The starting design is a 65-residue minibinder that lays two helices against its target, a putative transcriptional regulator from bacteria.

Target sequence: MPARSRDETRGSQLLKGVLDMLLLALIAEQPRYGYQMVEELGRRGLHLVSEGSIYPVLARLERAGYVQGYFEPSPQGPPRKYYRTLPHGQQVLHRWVDEWHRFARGVDAVVAGQPAVGTAVPASGRGDSAPDPAIAFRGGVSR

Starting binder sequence: GDLTYDEMDDRFTALSHRWHNHMRRAKRLGGGRRAARLYRMARRVSRVMARLVANTHAQLARQAQ

Computed backbone of the complex, before any changes:
Amino acid sequence: MPARSRDETRGSQLLKGVLDMLLLALIAEQPRYGYQMVEELGRRGLHLVSEGSIYPVLARLERAGYVQGYFEPSPQGPPRKYYRTLPHGQQVLHRWVDEWHRFARGVDAVVAGQPAVGTAVPASGRGDSAPDPAIAFRGGVSR
Amino acid sequence: GDLTYDEMDDRFTALSHRWHNHMRRAKRLGGGRRAARLYRMARRVSRVMARLVANTHAQLARQAQ
Repeated sequence: MPARSRDETRGSQLLKGVLDMLLLALIAEQPRYGYQMVEELGRRGLHLVSEGSIYPVLARLERAGYVQGYFEPSPQGPPRKYYRTLPHGQQVLHRWVDEWHRFARGVDAVVAGQPAVGTAVPASGRGDSAPDPAIAFRGGVSR
Repeated sequence: GDLTYDEMDDRFTALSHRWHNHMRRAKRLGGGRRAARLYRMARRVSRVMARLVANTHAQLARQAQ
């Protein structure tokens, strides 16, 4: 990763590719509201996320039927819009996490200069599905 | 009358932005009479948000009957 100043957008582009998976995973752990998710991502070392960057993603997850938004009092401050996972969202999360793990292993192998010797990575017919327009940075198998 | 989900969400979002703006400004000041005023304004917005949520819950309860 060259550390030139004009590379600042690469981190943002990479994050956009996985942000939906990250938010869905956090919501699957427990119901959360947007600011909680920004804080939790920061605690886990992902500080690239601004509060403004997550709400379009949450809206897409909600429209897709992966999460359900609802409004409740919060222990601190005003009522908040919380999100909980729906059964379809749980299934999608498992698929996205599996896709991410396969992708990340491939990336790591290339970066380490290691050929993928000795791993019979199954050629996945389903992994060749046409990508969703929002998939560019999800870490899944590219088509 | 009753609000659609999108109308409720839009109103809630606008109020949430106002609340965050007041809080952010108050925290930046760190204290004093101006910060106290901003915290009071944020609490007023919070009460309006609580009323909006309560009205929506009542609406949903009627629709489920």

On the binder's first helix, Y5 hydrogen-bonds to target E62 and K81, and D9 forms a salt bridge with the same lysine. Binder Y5, M8 and F12 gather around target F71, a strand residue, while W19 rests against P78 in a target loop. From the second helix, S46, M49 and V53 line the loop's prolines, P78 and P79, and H57 hydrogen-bonds to the backbone of target F71. All structures and outcomes described here come from a computational model and have not been verified by measurement. Each step makes one or two swaps in the baseline, the best design up to that point, and is compared with it.

Step 1 is Y5E, which replaces the tyrosine that hydrogen-bonds to target E62 and K81 and leans on E62 and F71. Predicted binding is reduced. The glutamate finds no lasting partner, and binder M8 also loses touch with target F71. A shorter, negatively charged side chain is probably a poor substitute for a ring whose hydroxyl reaches an acidic target residue.

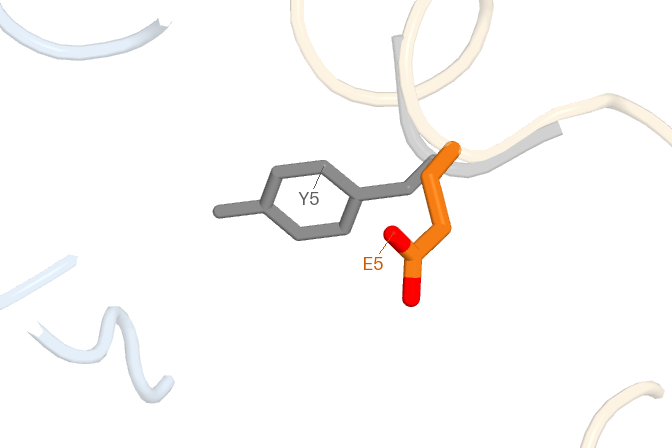
Y5E, with the old binder laid onto the new pose, the old side chain gray and the new one orange; target residues, blue in these close-ups, are too distant to be drawn here. Throughout, dashed lines are the polar contacts of just the one model drawn; a bond that most other predictions lack is treated as absent in the text.

Step 2 combines F12S and A50V. Binder F12 lies among target F71, P79, R80 and K81, whereas A50 only grazes P79. By the model, this variant is far less likely to bind, and it cannot be placed on the target with confidence. Removing a large ring from the middle of the interface is a plausible cause, although this step cannot separate the two swaps.

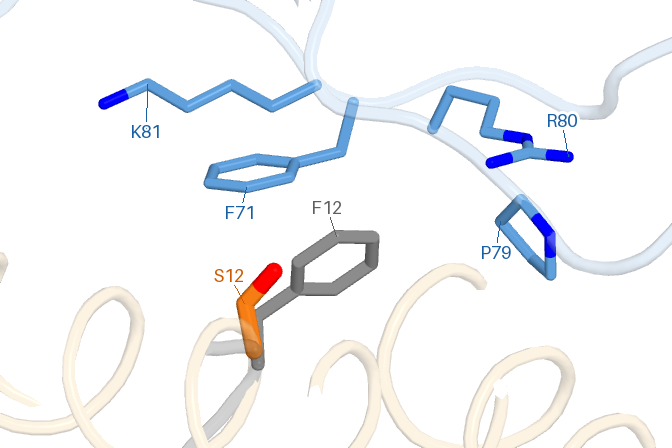
F12S, with the variant laid onto the earlier design's pose, beside target F71, P79, R80 and K81.

In step 3, V53S puts a serine in place of the valine that sits against target F71 and P79. The design is expected to be a much weaker binder, and no reliable bound arrangement emerges. Valine's methyl groups suit these two nonpolar rings, while a small hydroxyl side chain would likely leave the space between them underfilled.

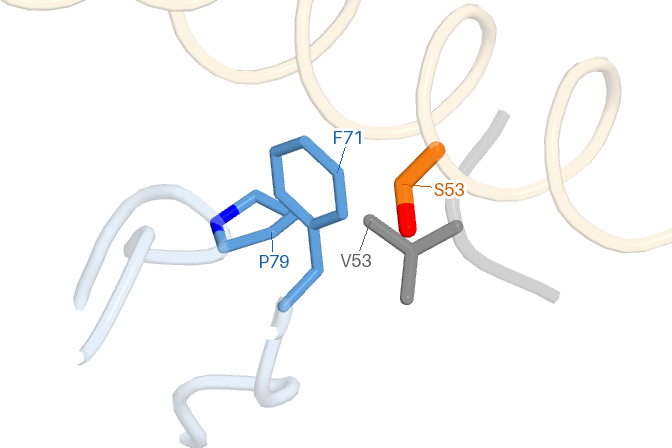
V53S beside target F71 and P79.

Step 4 changes position 12 alone, with F12K replacing the ring that contacts target F71 and the stretch from P79 to K81. The swap is predicted to diminish binding sharply, leaving the binder's placement uncertain. Lysine is long but lacks a flat aromatic face, and it would bring a positive charge near target R80 and K81.

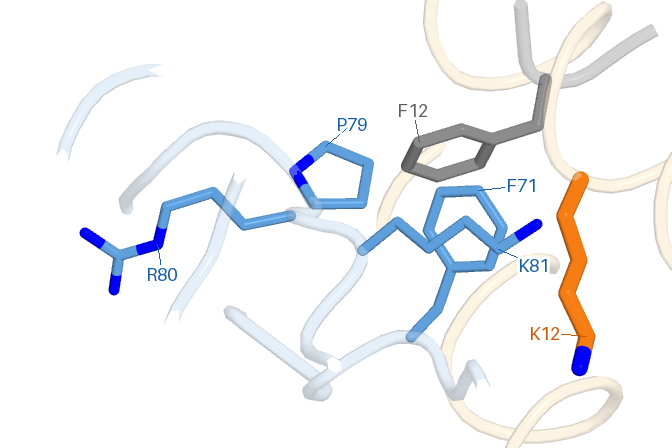
F12K among target F71, P79, R80 and K81.

Step 5, F12Y, adds a hydroxyl to that same ring between target F71, P79, R80 and K81. Predicted binding is improved, and the variant becomes the baseline. The tyrosine stays against F71 and K81 and now hydrogen-bonds to the target backbone at P79 and K81, though binder M49 slips away from P79. The gain probably comes from keeping the aromatic ring while giving the nearby backbone a polar partner.

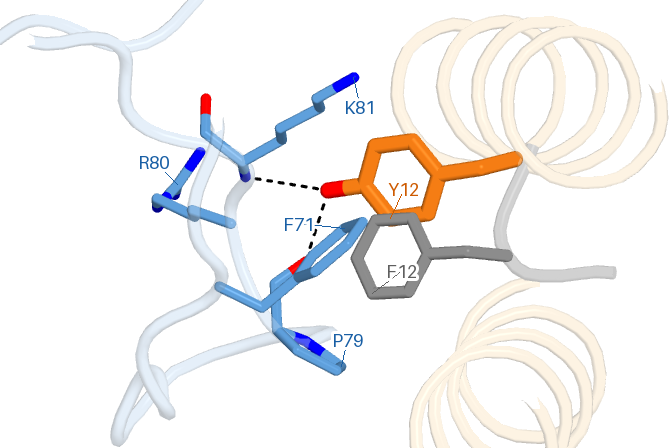
F12Y among target F71, P79, R80 and K81.

Step 6 introduces H20N, where the binder's histidine rests against Y35 in a target helix. The variant is predicted to bind worse, so Y12 remains the only change carried forward. Asparagine makes just a glancing contact with Y35. It retains polar groups, but its smaller amide apparently covers the tyrosine less well than the histidine ring does.

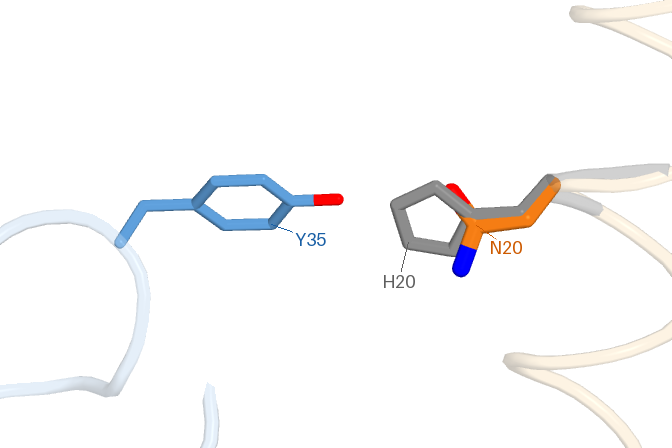
H20N near target Y35, with the old binder laid onto the new pose.

In step 7, D9E lengthens by one methylene the acid that pairs with target K81 and lies close to the like-charged target E62. Predicted binding is greatly reduced. Glutamate keeps both the salt bridge and the proximity to E62, so the contacts do not explain the loss. Even a swap that conserves charge can matter, perhaps because the carboxylate must sit precisely between an attractive and a repulsive neighbor.

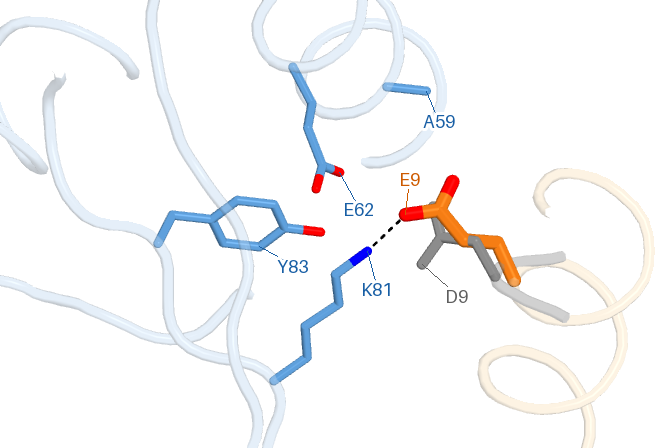
D9E with target A59, E62, K81 and Y83.

Step 8 pairs T13M with V53W. The threonine touches target Y55, and the valine touches target F71 and P79. The model makes this design much less likely to bind and gives it no dependable position on the target. Tryptophan may be too bulky for the space that valine occupies, but methionine is also larger than the residue it replaces, and either could contribute.

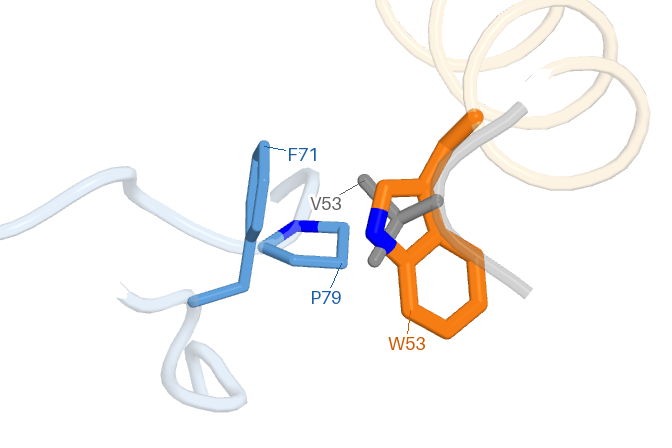
V53W beside target F71 and P79.

Step 9 is H17I, at a histidine that lies against Y55 on a target helix. This swap is predicted to boost binding and joins Y12 in the baseline. Isoleucine keeps the contact with Y55, while binder W19 loses one with target G77. With no new partner to account for the gain, a reasonable inference is that a branched hydrocarbon suits this part of the tyrosine ring better than a polar imidazole.

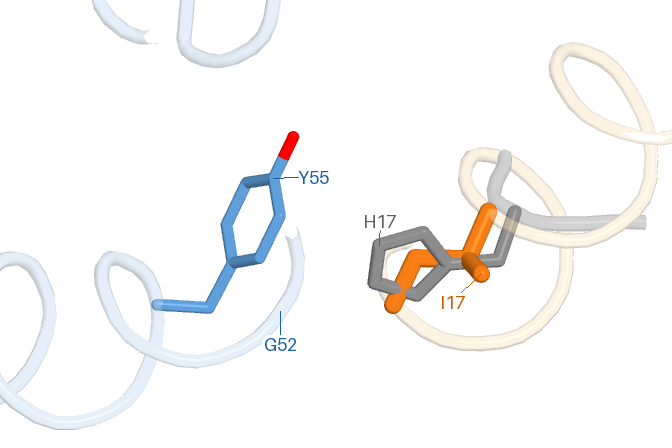
H17I next to target G52 and Y55.

Step 10 makes the single swap V53Y at the valine bridging target F71 and P79. The result is expected to be a far weaker binder. Tyrosine retains both partners and extends to target E72 and P73, but binder M8 comes away from F71. The larger ring probably disturbs the fit of the helices around F71, so touching more of the target need not help.

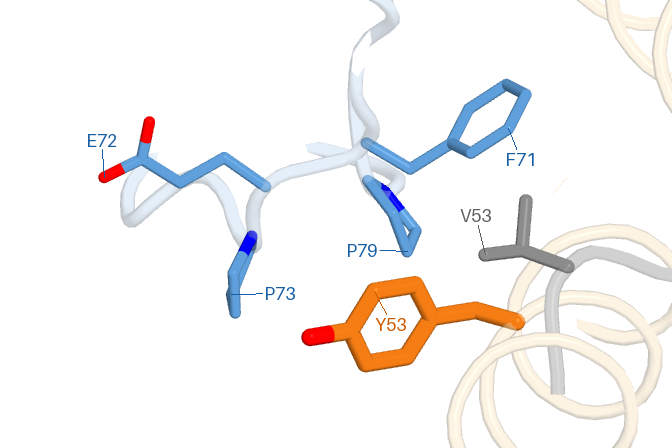
V53Y with target F71, E72, P73 and P79.

In step 11, S46P replaces a serine in the second helix that sits against target P78. The design is predicted to bind much worse. Proline still meets P78 and also reaches target G77. Its ring may crowd this close approach to the loop, and because proline cannot donate a backbone hydrogen bond, it may also distort the binder's helix.

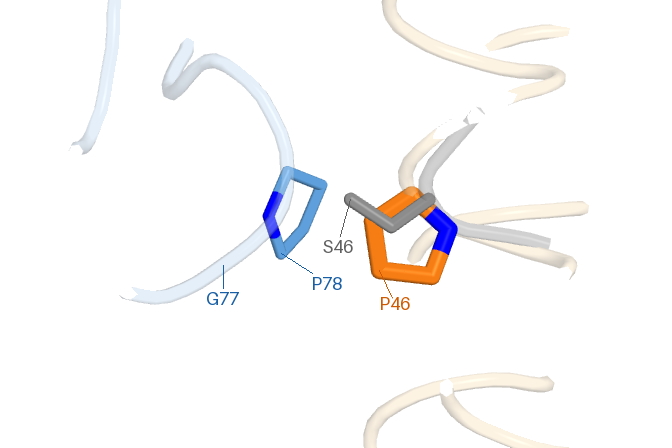
S46P beside target G77 and P78.

Step 12 tries S46L at the same serine facing target P78. Predicted binding again falls steeply. Leucine contacts target G77 and P78, and binder W19 regains its contact with G77. Since leucine is comfortable in helices, helix distortion cannot readily explain both results at this position. More likely, the site wants a side chain that is small, polar or both.

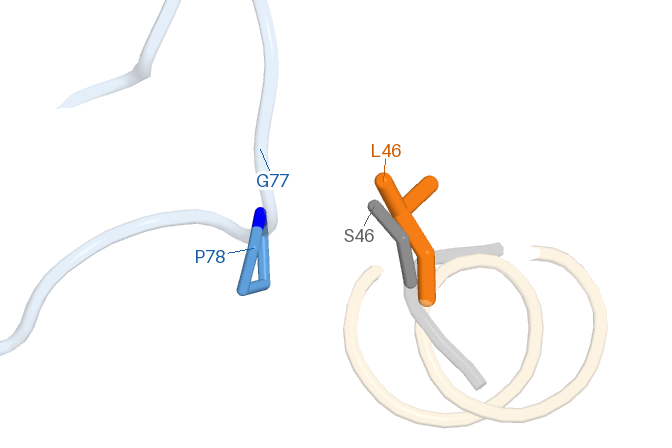
S46L beside target G77 and P78.

Step 13, A50F, puts a large ring in place of an alanine that touches target P79. Predicted binding is essentially unchanged, and the baseline keeps alanine. Phenylalanine spreads across target P78 and P79, so there appears to be room here, but covering more of the loop brings no evident benefit.

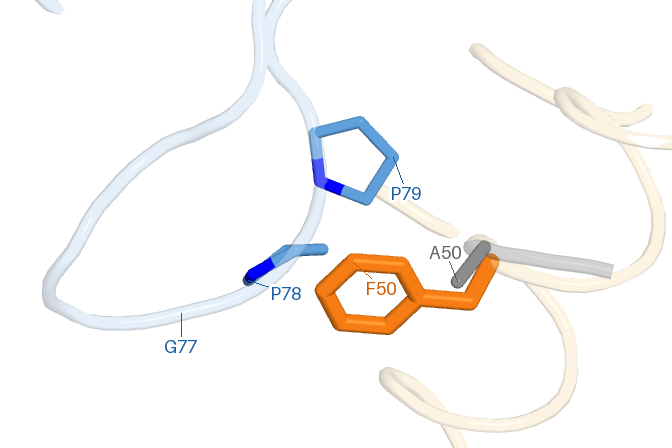
A50F near target G77, P78 and P79.

Step 14 is R28H, at an arginine in the first helix that has no persistent contact with the target. The variant is predicted to bind about as well as the baseline and is not adopted. Histidine is similarly unengaged, as fits a position outside the interface.

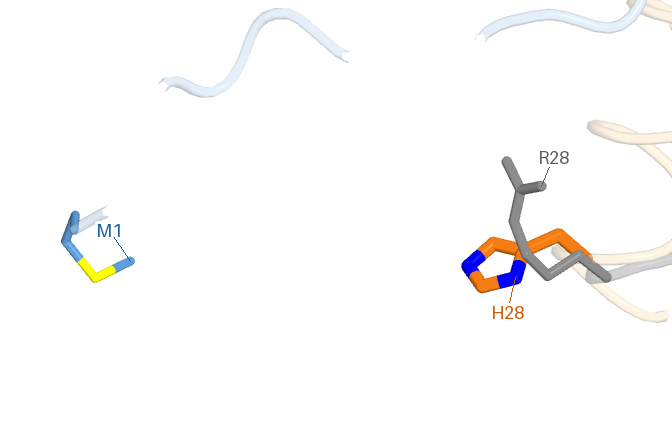
R28H with target M1.

Step 15 brings together Y5A and H20L. The tyrosine hydrogen-bonds to target E62 and K81, and the histidine rests on target Y35. The pair is predicted to diminish binding greatly. Alanine makes no steady contact, while leucine lies against target Y35 and E51. Losing the tyrosine's hydrogen bonds is a likely contributor, in keeping with step 1, but a nonpolar leucine beside E51 could also be costly, and neither swap is tested alone.

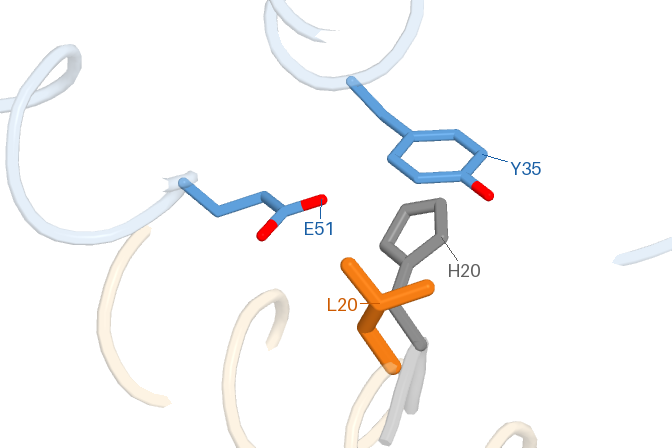
H20L beside target Y35 and E51.

Step 16 repeats V53S, now in the baseline carrying Y12 and I17, where the valine still contacts target F71 and P79. By the model, the variant is far less likely to bind. Serine holds on to F71 but not P79. Binder Y12 loses both its hydrogen bond and its side-chain contact with target K81, and M8 leaves F71. New contacts from binder W19 to target G77 and from binder T56 to target F71 do not compensate. These shifts suggest that valine helps seat the neighboring helix as well as its own.

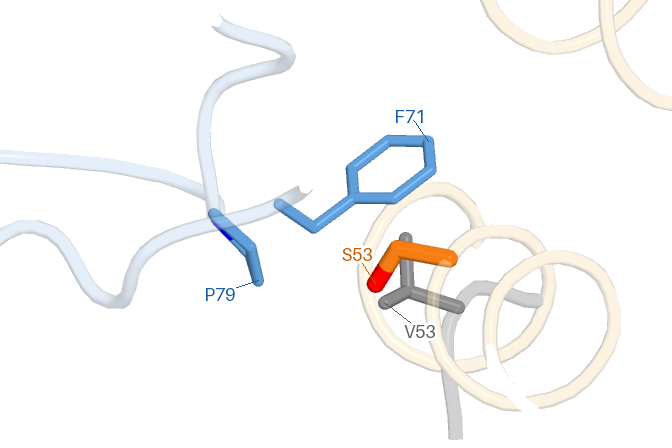
V53S with target F71 and P79.

Step 17 combines T13S and T56I. Binder T13 touches target Y55, while T56 has no stable contact. The design is expected to be a stronger binder, and both swaps enter the baseline. S13 stays against Y55, and I56 reaches target F71, which binder M8 no longer touches. In addition, binder S16 settles against Y55 and H20 gains a hydrogen bond to target R80. Isoleucine plausibly gives F71 a new nonpolar partner, and the smaller serine may let the first helix sit closer, but the credit cannot be assigned to either alone.

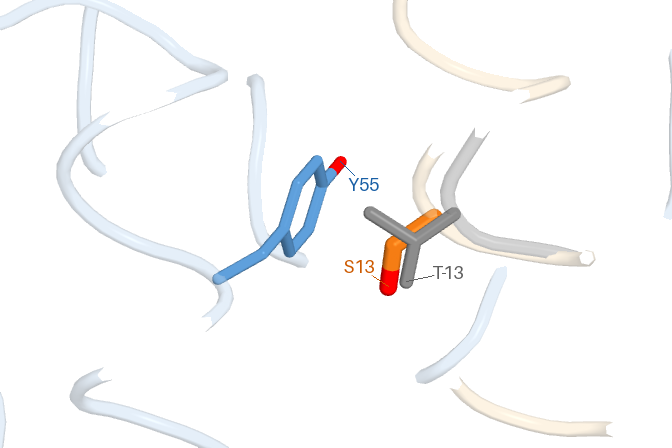
T13S next to target Y55.

Step 18, A50S, adds a hydroxyl to the alanine against target P79. Predicted binding stays about the same, and the baseline is retained. Serine keeps the contact with P79. Together with step 13, this points to a position that tolerates changes in both size and polarity.

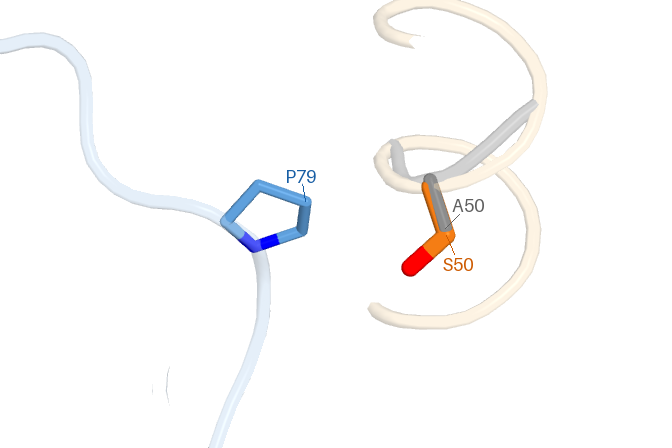
A50S beside target P79.

The best design overall is the one from step 17, carrying F12Y, T13S, H17I and T56I. It is predicted to bind far better than the starting design, and its interface is modelled with confidence.

Final binder sequence: GDLTYDEMDDRYSALSIRWHNHMRRAKRLGGGRRAARLYRMARRVSRVMARLVANIHAQLARQAQ

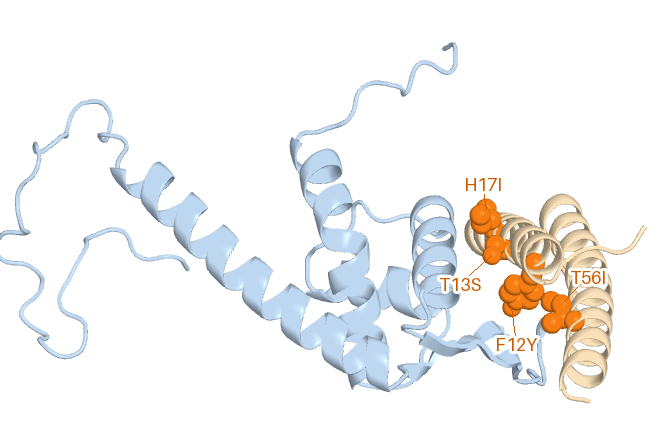
The whole final complex, with the target pale blue, the binder pale orange and the side chains that differ from the start shown as orange spheres.

For this target, the predictions favor a closely fitted nonpolar surface around F71 and P79, supported by well-placed polar groups. Binder position 12 wants an aromatic ring, preferably tyrosine, which also hydrogen-bonds to the target backbone. Position 53 does best with a compact hydrophobic valine, as both serine and tyrosine are predicted to weaken binding greatly. At target E62 and K81, the model prefers tyrosine at binder position 5 and aspartate, rather than glutamate, at position 9.

Against target Y55, the predictions favor isoleucine at binder position 17. Serine at 13 and isoleucine at 56, the latter facing target F71, are supported only as a pair. Histidine is the preferred residue at binder position 20, where in the final design it meets target Y35 and hydrogen-bonds to E51 and R80. Position 46 favors a small serine against target P78, whereas positions 28 and 50 are indifferent to the single swaps tried. The changes to avoid, by the model, are removing the rings at 5, 12 or 20, lengthening the acid at 9, and adding bulk at 46 or 53, even when the larger side chain reaches more of the target.